Student: The target is a JAB domain-containing protein from Bacilli: MNIEIKSEVIYVLKNLYKDSLPKETGGILFGYYSDDLTLAYITDIYYNIEDSKKAYRSFIRGKKGFKQYSKKMWREKKYYLGEWHTHPNSLPYMSIQDKNQMFEIQKSKKMKCPEPILLIIGEKDGYILLSTQIFLDSNIISKQKFI

The starting nanobody, numbered sequentially along its chain, is: QVQLVESGGGLVQAGDSLRLSCAASGRTSSGSLMGWFRQALGKEREFVAVILGSVGSTYYTDSVKGRFTISRDNAKNTVYLQMNSLKPEDTAVYYCARRDLKGLGLLSDPDGYQYWGQGTQVTVSS

Computed backbone of the complex, before any changes:
Amino acid sequence: MNIEIKSEVIYVLKNLYKDSLPKETGGILFGYYSDDLTLAYITDIYYNIEDSKKAYRSFIRGKKGFKQYSKKMWREKKYYLGEWHTHPNSLPYMSIQDKNQMFEIQKSKKMKCPEPILLIIGEKDGYILLSTQIFLDSNIISKQKFI
Amino acid sequence: QVQLVESGGGLVQAGDSLRLSCAASGRTSSGSLMGWFRQALGKEREFVAVILGSVGSTYYTDSVKGRFTISRDNAKNTVYLQMNSLKPEDTAVYYCARRDLKGLGLLSDPDGYQYWGQGTQVTVSS
Repeated sequence: MNIEIKSEVIYVLKNLYKDSLPKETGGILFGYYSDDLTLAYITDIYYNIEDSKKAYRSFIRGKKGFKQYSKKMWREKKYYLGEWHTHPNSLPYMSIQDKNQMFEIQKSKKMKCPEPILLIIGEKDGYILLSTQIFLDSNIISKQKFI
Repeated sequence: QVQLVESGGGLVQAGDSLRLSCAASGRTSSGSLMGWFRQALGKEREFVAVILGSVGSTYYTDSVKGRFTISRDNAKNTVYLQMNSLKPEDTAVYYCARRDLKGLGLLSDPDGYQYWGQGTQVTVSS
């Protein structure tokens, strides 16, 4: 499965990465899949969630406003696709904690997202690097792209 | 309680420049989102430009990139839209909009903005 990201989403992620330094920040991904399920379109994000906790080496995403924003997305035929966060001044490599969080989301009947995406923004050699991880059953498909 | 008042609209010829102003009453935080939208006759309101409060980053719709510049004067609680190389397609009512920085979606989505001005007409003749 390939991932396409709307250009405005990329713009916002780059700015949030820069504005939040040296702390982590993050949020939620929304969008839809192609009819043949070969492509995921990330079209929307939800961020600056009021009850989130930001730290230099961790991010705990809040829940405030999520239900209302999800209803808005659902009316536009857009669904929860996963999570995103930043790794300030670091490579966008998935931590063990990130992996465990995404397995919990994958198993959640409430989230109804059996193939969640984790998107991490970091940097390499002064350039912003974006990584994506798709969780499929017990497997993880990872890709990286400079943005 | 925030009120937004646009000014600076008018009738101009293609290729001319025009500067819109949006005066905000009440407090403007460095973290607030302020932007411009426009609505041509018979069309949906569309995004033009936004300025992010904290670092002053800007984002523009593709059709105005390189021609329009959004800026802010925090001392005057005013946001500006400098419009250069105007085209007849820029003819619209221009609205100033503001959103608090709590639970944000896309910058271009008008549904995310809580405060709107009354609008100022810009007409560009060929």

Tutor: Every structure and binding effect we discuss is predicted by computation rather than measured.

Student: The first round is L106F. The binder's L106, in CDR3, rests against target E8 and D44. Would this variant lose its grip?

Tutor: Yes, its predicted grip loosens sharply, and the starting design stays the running best. No reliable pose emerges, so I can only infer that a rigid aromatic ring fits poorly between the target's helix and strand.

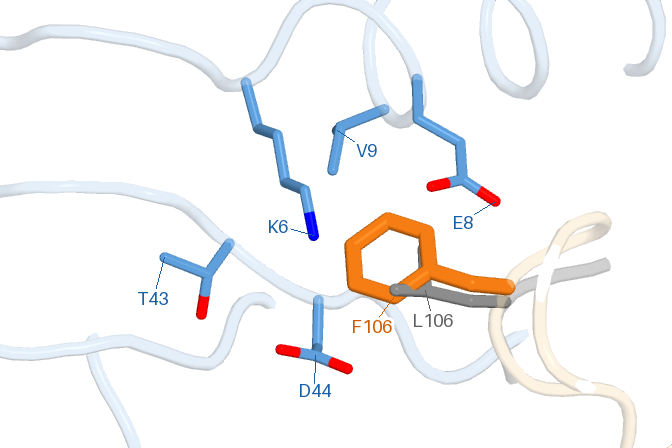
L106F near target E8 and D44, with the old side chain gray, the new one orange and target residues blue. The close-ups each come from a single predicted structure, whose polar contacts are dashed; the text goes by what most predictions agree on, which may be fewer bonds.

Student: Next come V55L and L107V together. In CDR2, V55 touches target D19. In CDR3, L107 contacts target Y11 and V12, and its backbone hydrogen-bonds to E8. Does this variant bind more tightly?

Tutor: Yes, more tightly in the prediction, so it becomes the running best. L55 reaches target K18, while V107 keeps the backbone bond and lies against E8 and Y11. Binder S57 and Y59 gain hydrogen bonds to target Y11 and S7, though some other contacts go. CDR2 may sit better along the helix, but neither edit can be credited alone.

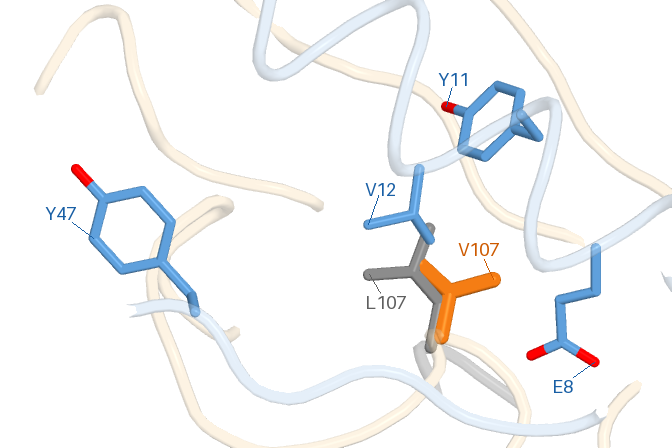
L107V beside target E8, Y11 and V12.

Student: In CDR2, S57 hydrogen-bonds to target N15 and, through its backbone, to Y11. Would S57N be preferred over the running best?

Tutor: No, the running best is predicted to bind far better. N57 still bonds to N15, but the backbone bond disappears, as does binder Y59's bond to target S7. The larger side chain probably unsettles CDR2, outweighing some contacts gained in CDR3.

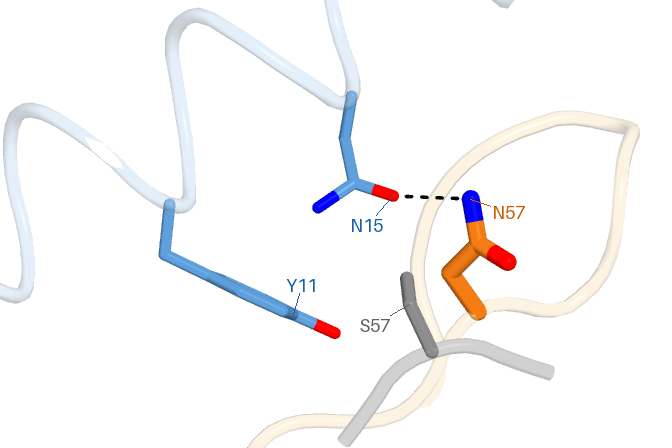
S57N beside target Y11 and N15.

Student: The binder's L106 now nestles against target K6, E8 and V9. How does L106T change affinity?

Tutor: It probably lowers it greatly, and the complex cannot be placed with confidence. Threonine is shorter and more polar, so it may leave leucine's space poorly filled.

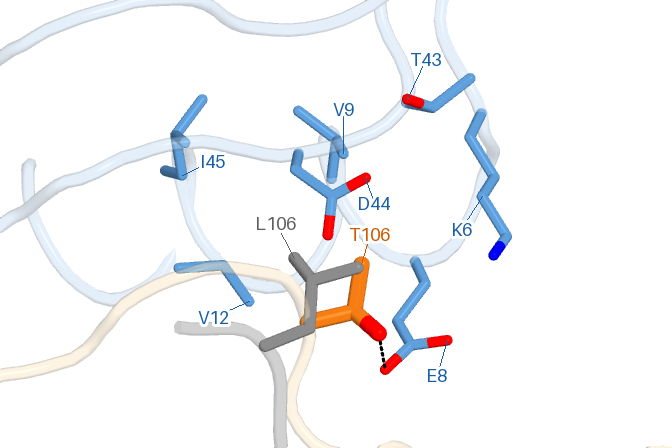
L106T near target K6, E8 and V9.

Student: Y59, in CDR2, lies against target S7, E8 and Y11, hydrogen-bonding to S7 and the E8 backbone. Would Y59L cost grip?

Tutor: Yes, the modelled grip loosens. Leucine still touches E8 and Y11, but both hydrogen bonds vanish and the pose shifts. Tyrosine's ring and hydroxyl seem to help position the binder at this end of the helix.

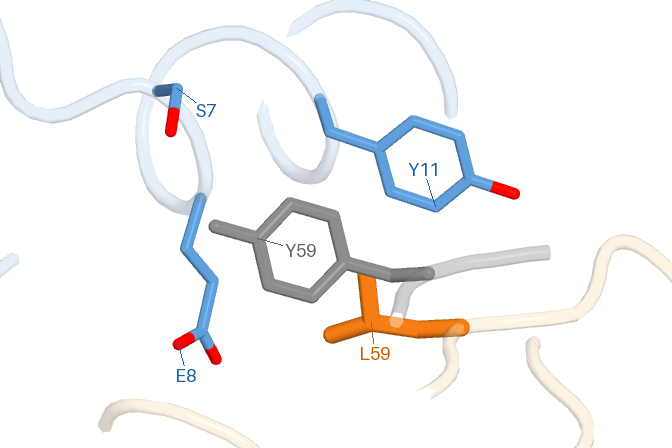
Y59L with target S7, E8 and Y11.

Student: Now G105L with V107M, both in CDR3. G105 only grazes target Y69, while V107 contacts E8 and Y11, with a backbone bond to E8. Is binding tighter than for the running best?

Tutor: No, it is predicted to be much weaker. L105 meets target Y69 and K72, and M107 keeps the backbone bond and Y11 contact. However, the pose moves and binder L52 and S57 lose target N15. Added bulk may displace the binder, though either edit could be responsible.

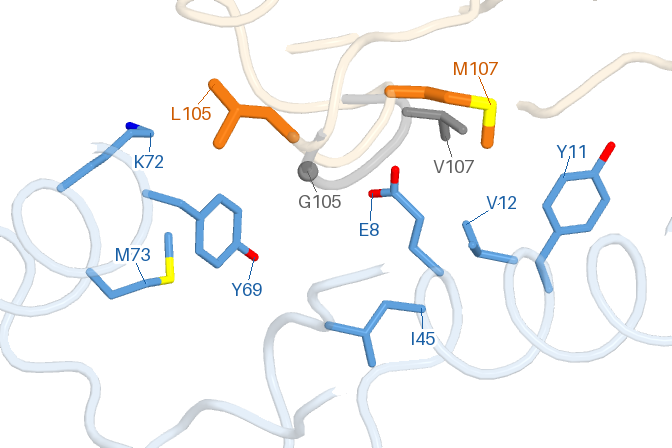
G105L and V107M among target E8, Y11, Y69 and K72.

Student: D109, in CDR3, forms a salt bridge with target K72. Would D109L be the preferred binder?

Tutor: No, the prediction favors the running best. Leucine hardly reaches K72 and cannot pair with its positive charge, which likely explains the loss.

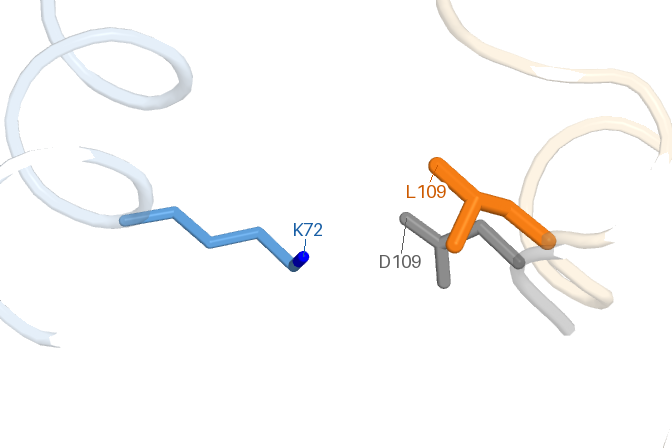
D109L beside target K72.

Student: What do K102R and L106S together do to affinity? In CDR3, K102 pairs with target D19, touches Y47 and sits near the like-charged K54. L106 contacts target K6, E8 and V9.

Tutor: They probably lower it drastically, and no dependable pose remains. Serine is a plausible cause, since threonine also fares badly there, but this round cannot separate the edits.

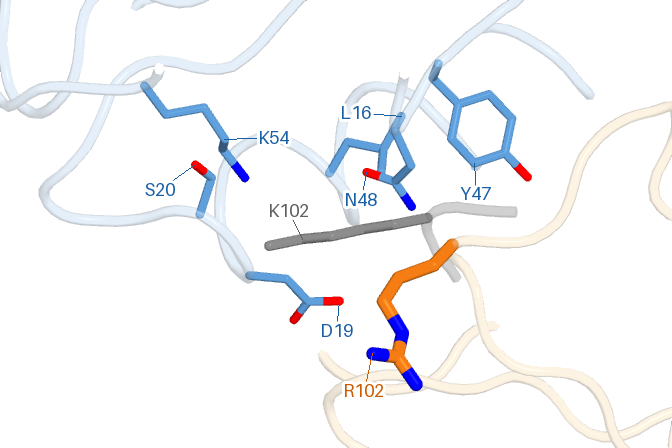
K102R near target D19, Y47 and K54.

Student: Back to the binder's G105, with its faint touch on target Y69. Would G105R loosen the grip?

Tutor: Yes, greatly, by prediction. Arginine rests on Y69 but brings positive charge near target K72, and binder K102 loses its bridge to target D19. Repulsion may contribute. Since the leucine-containing variant also suffers, the loop may simply need glycine's smallness or flexibility.

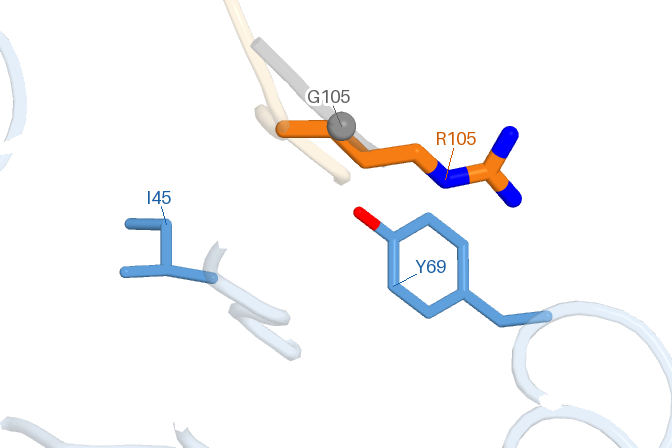
G105R near target I45 and Y69.

Student: L52, in CDR2, touches target N15. Does L52W bind more tightly than the running best?

Tutor: Yes, it is computed to bind more tightly and is carried forward. Tryptophan spreads over target Y11, V12, N15 and L16 and hydrogen-bonds to D19, while binder L101 gives up its contacts there. The broad ring probably covers the helix's nonpolar patch well, with its NH suiting the acid at the edge.

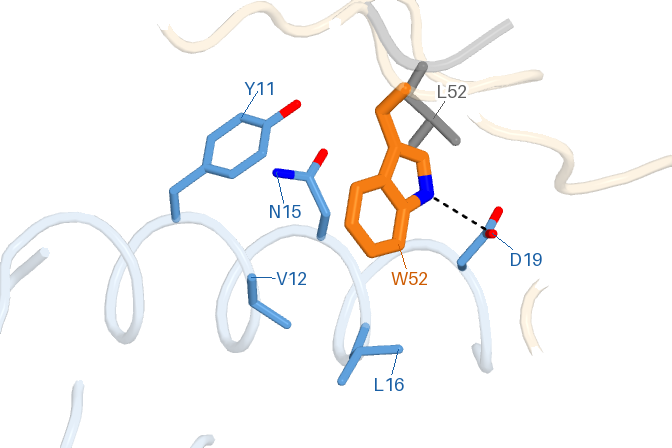
L52W with target Y11, V12, N15, L16 and D19.

Student: In CDR3, L104 lies against target Y47, and their backbones hydrogen-bond. Would L104H be preferred?

Tutor: Yes, it is predicted to bind better and becomes the running best. Histidine keeps that bond, adds another to the Y47 backbone and contacts target Y46 and N48. Binder G103 also gains a backbone bond to N48. A compact, hydrogen-bonding ring seems to suit this junction of strand and loop.

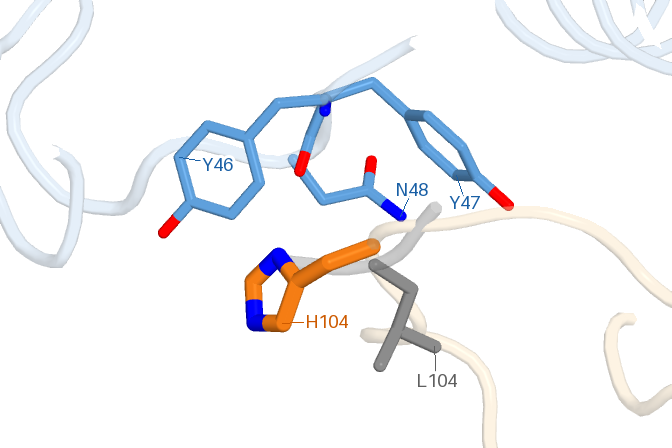
L104H beside target Y46, Y47 and N48.

Student: Take Y59K with H104Y. Y59 contacts target S7, E8 and Y11 and bonds to the first two. H104 touches target Y46 and N48 and bonds to the Y47 backbone. How does affinity change?

Tutor: It probably falls. K59 retains the S7 bond but loses the one to E8. Y104 sits against target Y46 and Y69, without the bonds to Y47. Either loss could matter, so I cannot apportion the effect.

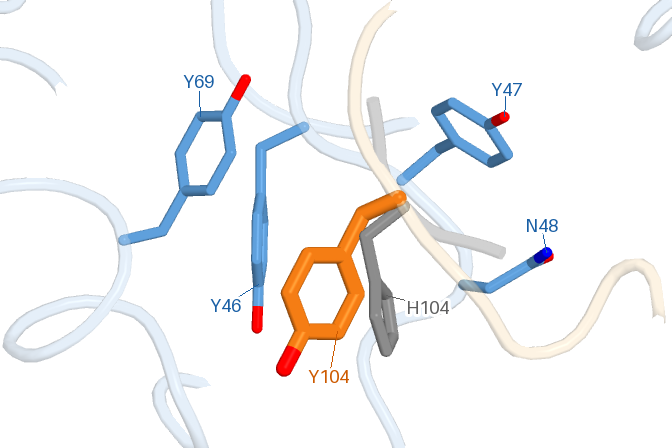
H104Y among target Y46, Y47, N48 and Y69.

Student: The binder's L55 now touches target N15, K18 and D19. Would L55I lose grip?

Tutor: No, the predicted grip stays about the same, and the running best keeps leucine. Isoleucine holds N15 and K18 without D19, suggesting that this last contact contributes little.

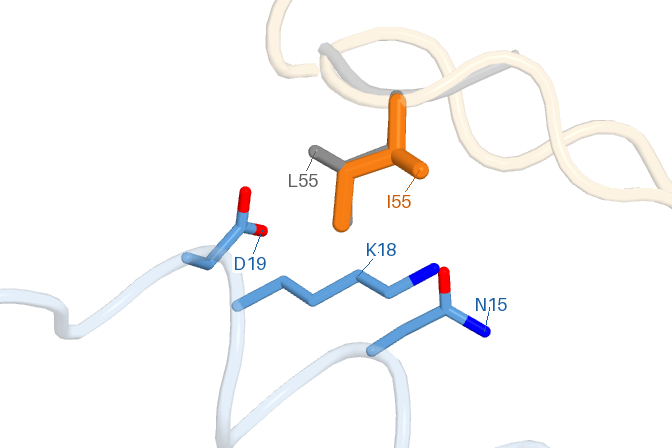
L55I beside target N15, K18 and D19.

Student: Consider Y59F with S108F. Y59 has its bonds to target S7 and E8, and S108, in CDR3, bonds to E8 through both backbone and side chain. Does this variant bind more tightly?

Tutor: No, far less tightly in the prediction, with no trustworthy pose. Both edits remove a hydroxyl that bonds near the start of the helix, and F108 adds bulk. Any of these changes might be the cause.

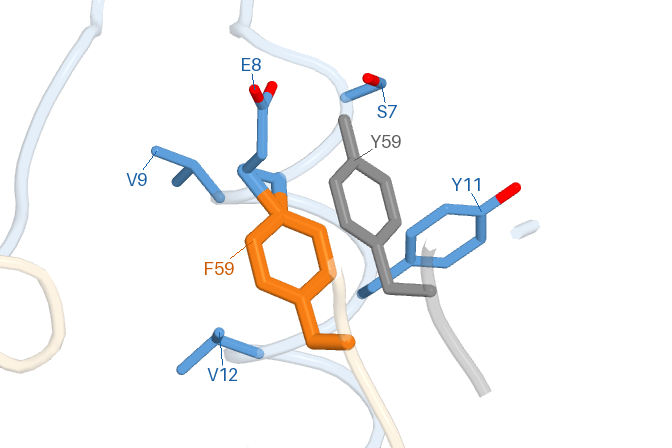
Y59F near target S7, E8 and Y11.

Student: Now K102R with H104L. K102 by now only brushes target N48, while H104 contacts Y46 and N48 and bonds to Y47. Would this be preferred?

Tutor: No, the running best is expected to bind better. Both new side chains make only glancing contact, and binder G103 and G105 lose backbone bonds to target N48 and Y47. This fits histidine's earlier advantage over leucine, although arginine may contribute.

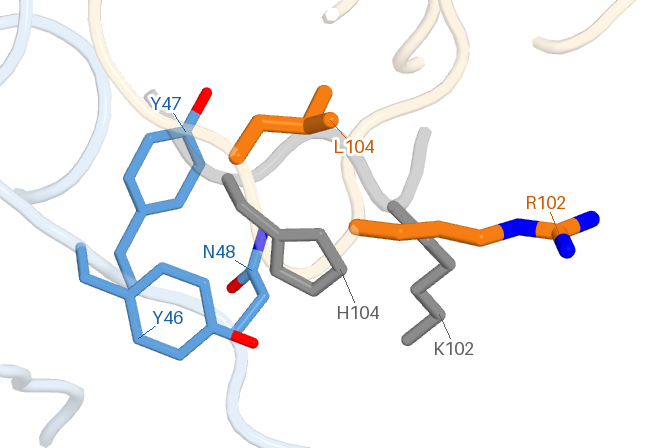
K102R and H104L near target Y46, Y47 and N48.

Student: The binder's L106 currently sits against target E8 and D44. How does L106Y change affinity?

Tutor: It probably lowers it steeply. Tyrosine touches the same residues, but binder H104 and G103 lose their bonds to target Y47 and N48. The ring may push the neighboring loop out of place. With both larger and smaller replacements faring badly, leucine's particular shape appears to matter.

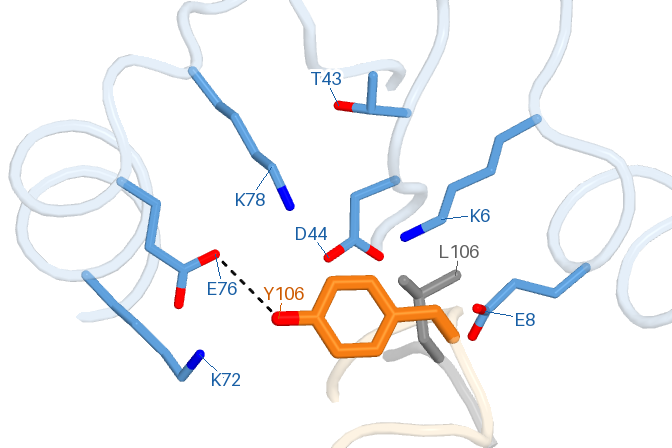
L106Y near target E8 and D44.

Student: And L55F, where the binder's leucine touches target N15, K18 and D19? Would the grip loosen?

Tutor: No, the modelled grip is about unchanged, so leucine stays. Phenylalanine contacts K18 and D19 but not N15. This spot seems to accept several hydrophobic shapes.

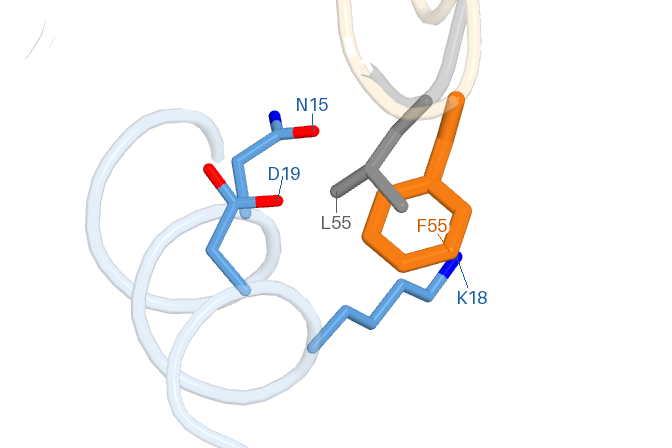
L55F beside target N15, K18 and D19.

Student: The binder's H104 contacts target Y46 and N48 and bonds to the Y47 backbone. Does H104D bind more tightly than the running best?

Tutor: No, less tightly by prediction. Aspartate lies against target Y46 and Y69 and loses the Y47 bonds. Unlike histidine, its charged side chain cannot donate a hydrogen bond. Tyrosine can, but also misses Y47, so geometry probably matters too.

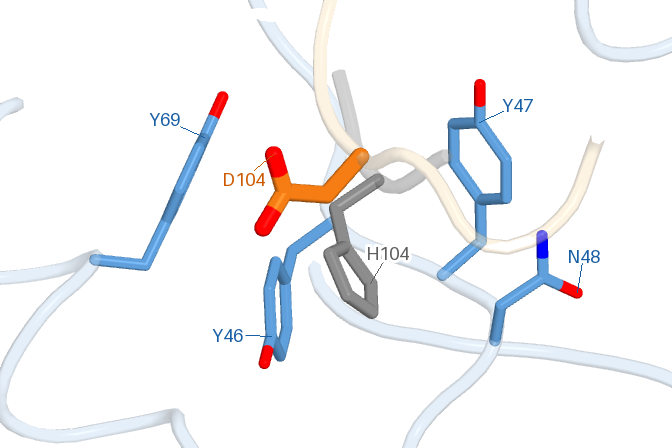
H104D among target Y46, Y47, N48 and Y69.

Student: Which design is best overall?

Tutor: The one carrying L52W, V55L, L104H and L107V. It is predicted to bind far better than the start, with a confidently modelled interface. Its sequence is: QVQLVESGGGLVQAGDSLRLSCAASGRTSSGSLMGWFRQALGKEREFVAVIWGSLGSTYYTDSVKGRFTISRDNAKNTVYLQMNSLKPEDTAVYYCARRDLKGHGLVSDPDGYQYWGQGTQVTVSS

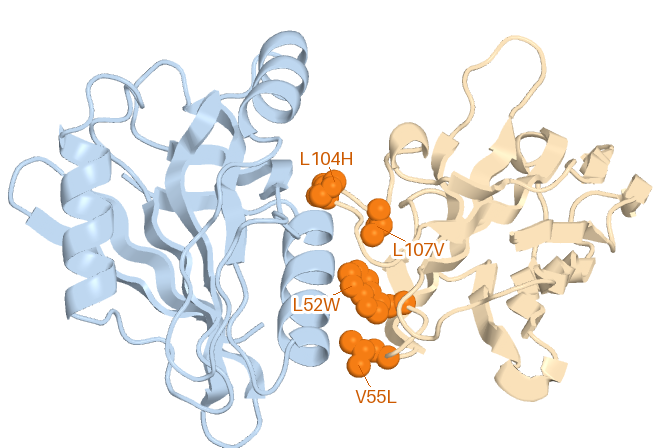
The whole final complex, with the target pale blue, the binder pale orange and side chains that differ from the start as orange spheres.

Student: So what does this target want from a binder?

Tutor: Along the target helix from S7 to D19, the predictions favor broad packing secured by hydrogen bonds. On the binder, that means tryptophan at 52, a small serine at 57 and tyrosine at 59. Leucine, isoleucine and phenylalanine serve about equally at 55. V107 and S108 bond to target E8, though neither is tested alone.

In CDR3, they favor histidine at 104 to bond with the target's Y47 backbone, glycine at 105, leucine at 106 between helix and strand, and aspartate at 109 to pair with target K72.

They argue against aromatic or small polar residues at binder position 106, bulk or positive charge at 105, asparagine at 57, and giving up the polar bonds at 59, 104 or 109. A new side chain that adds contacts is still predicted to be a poor trade when it disturbs the hydrogen bonds around it.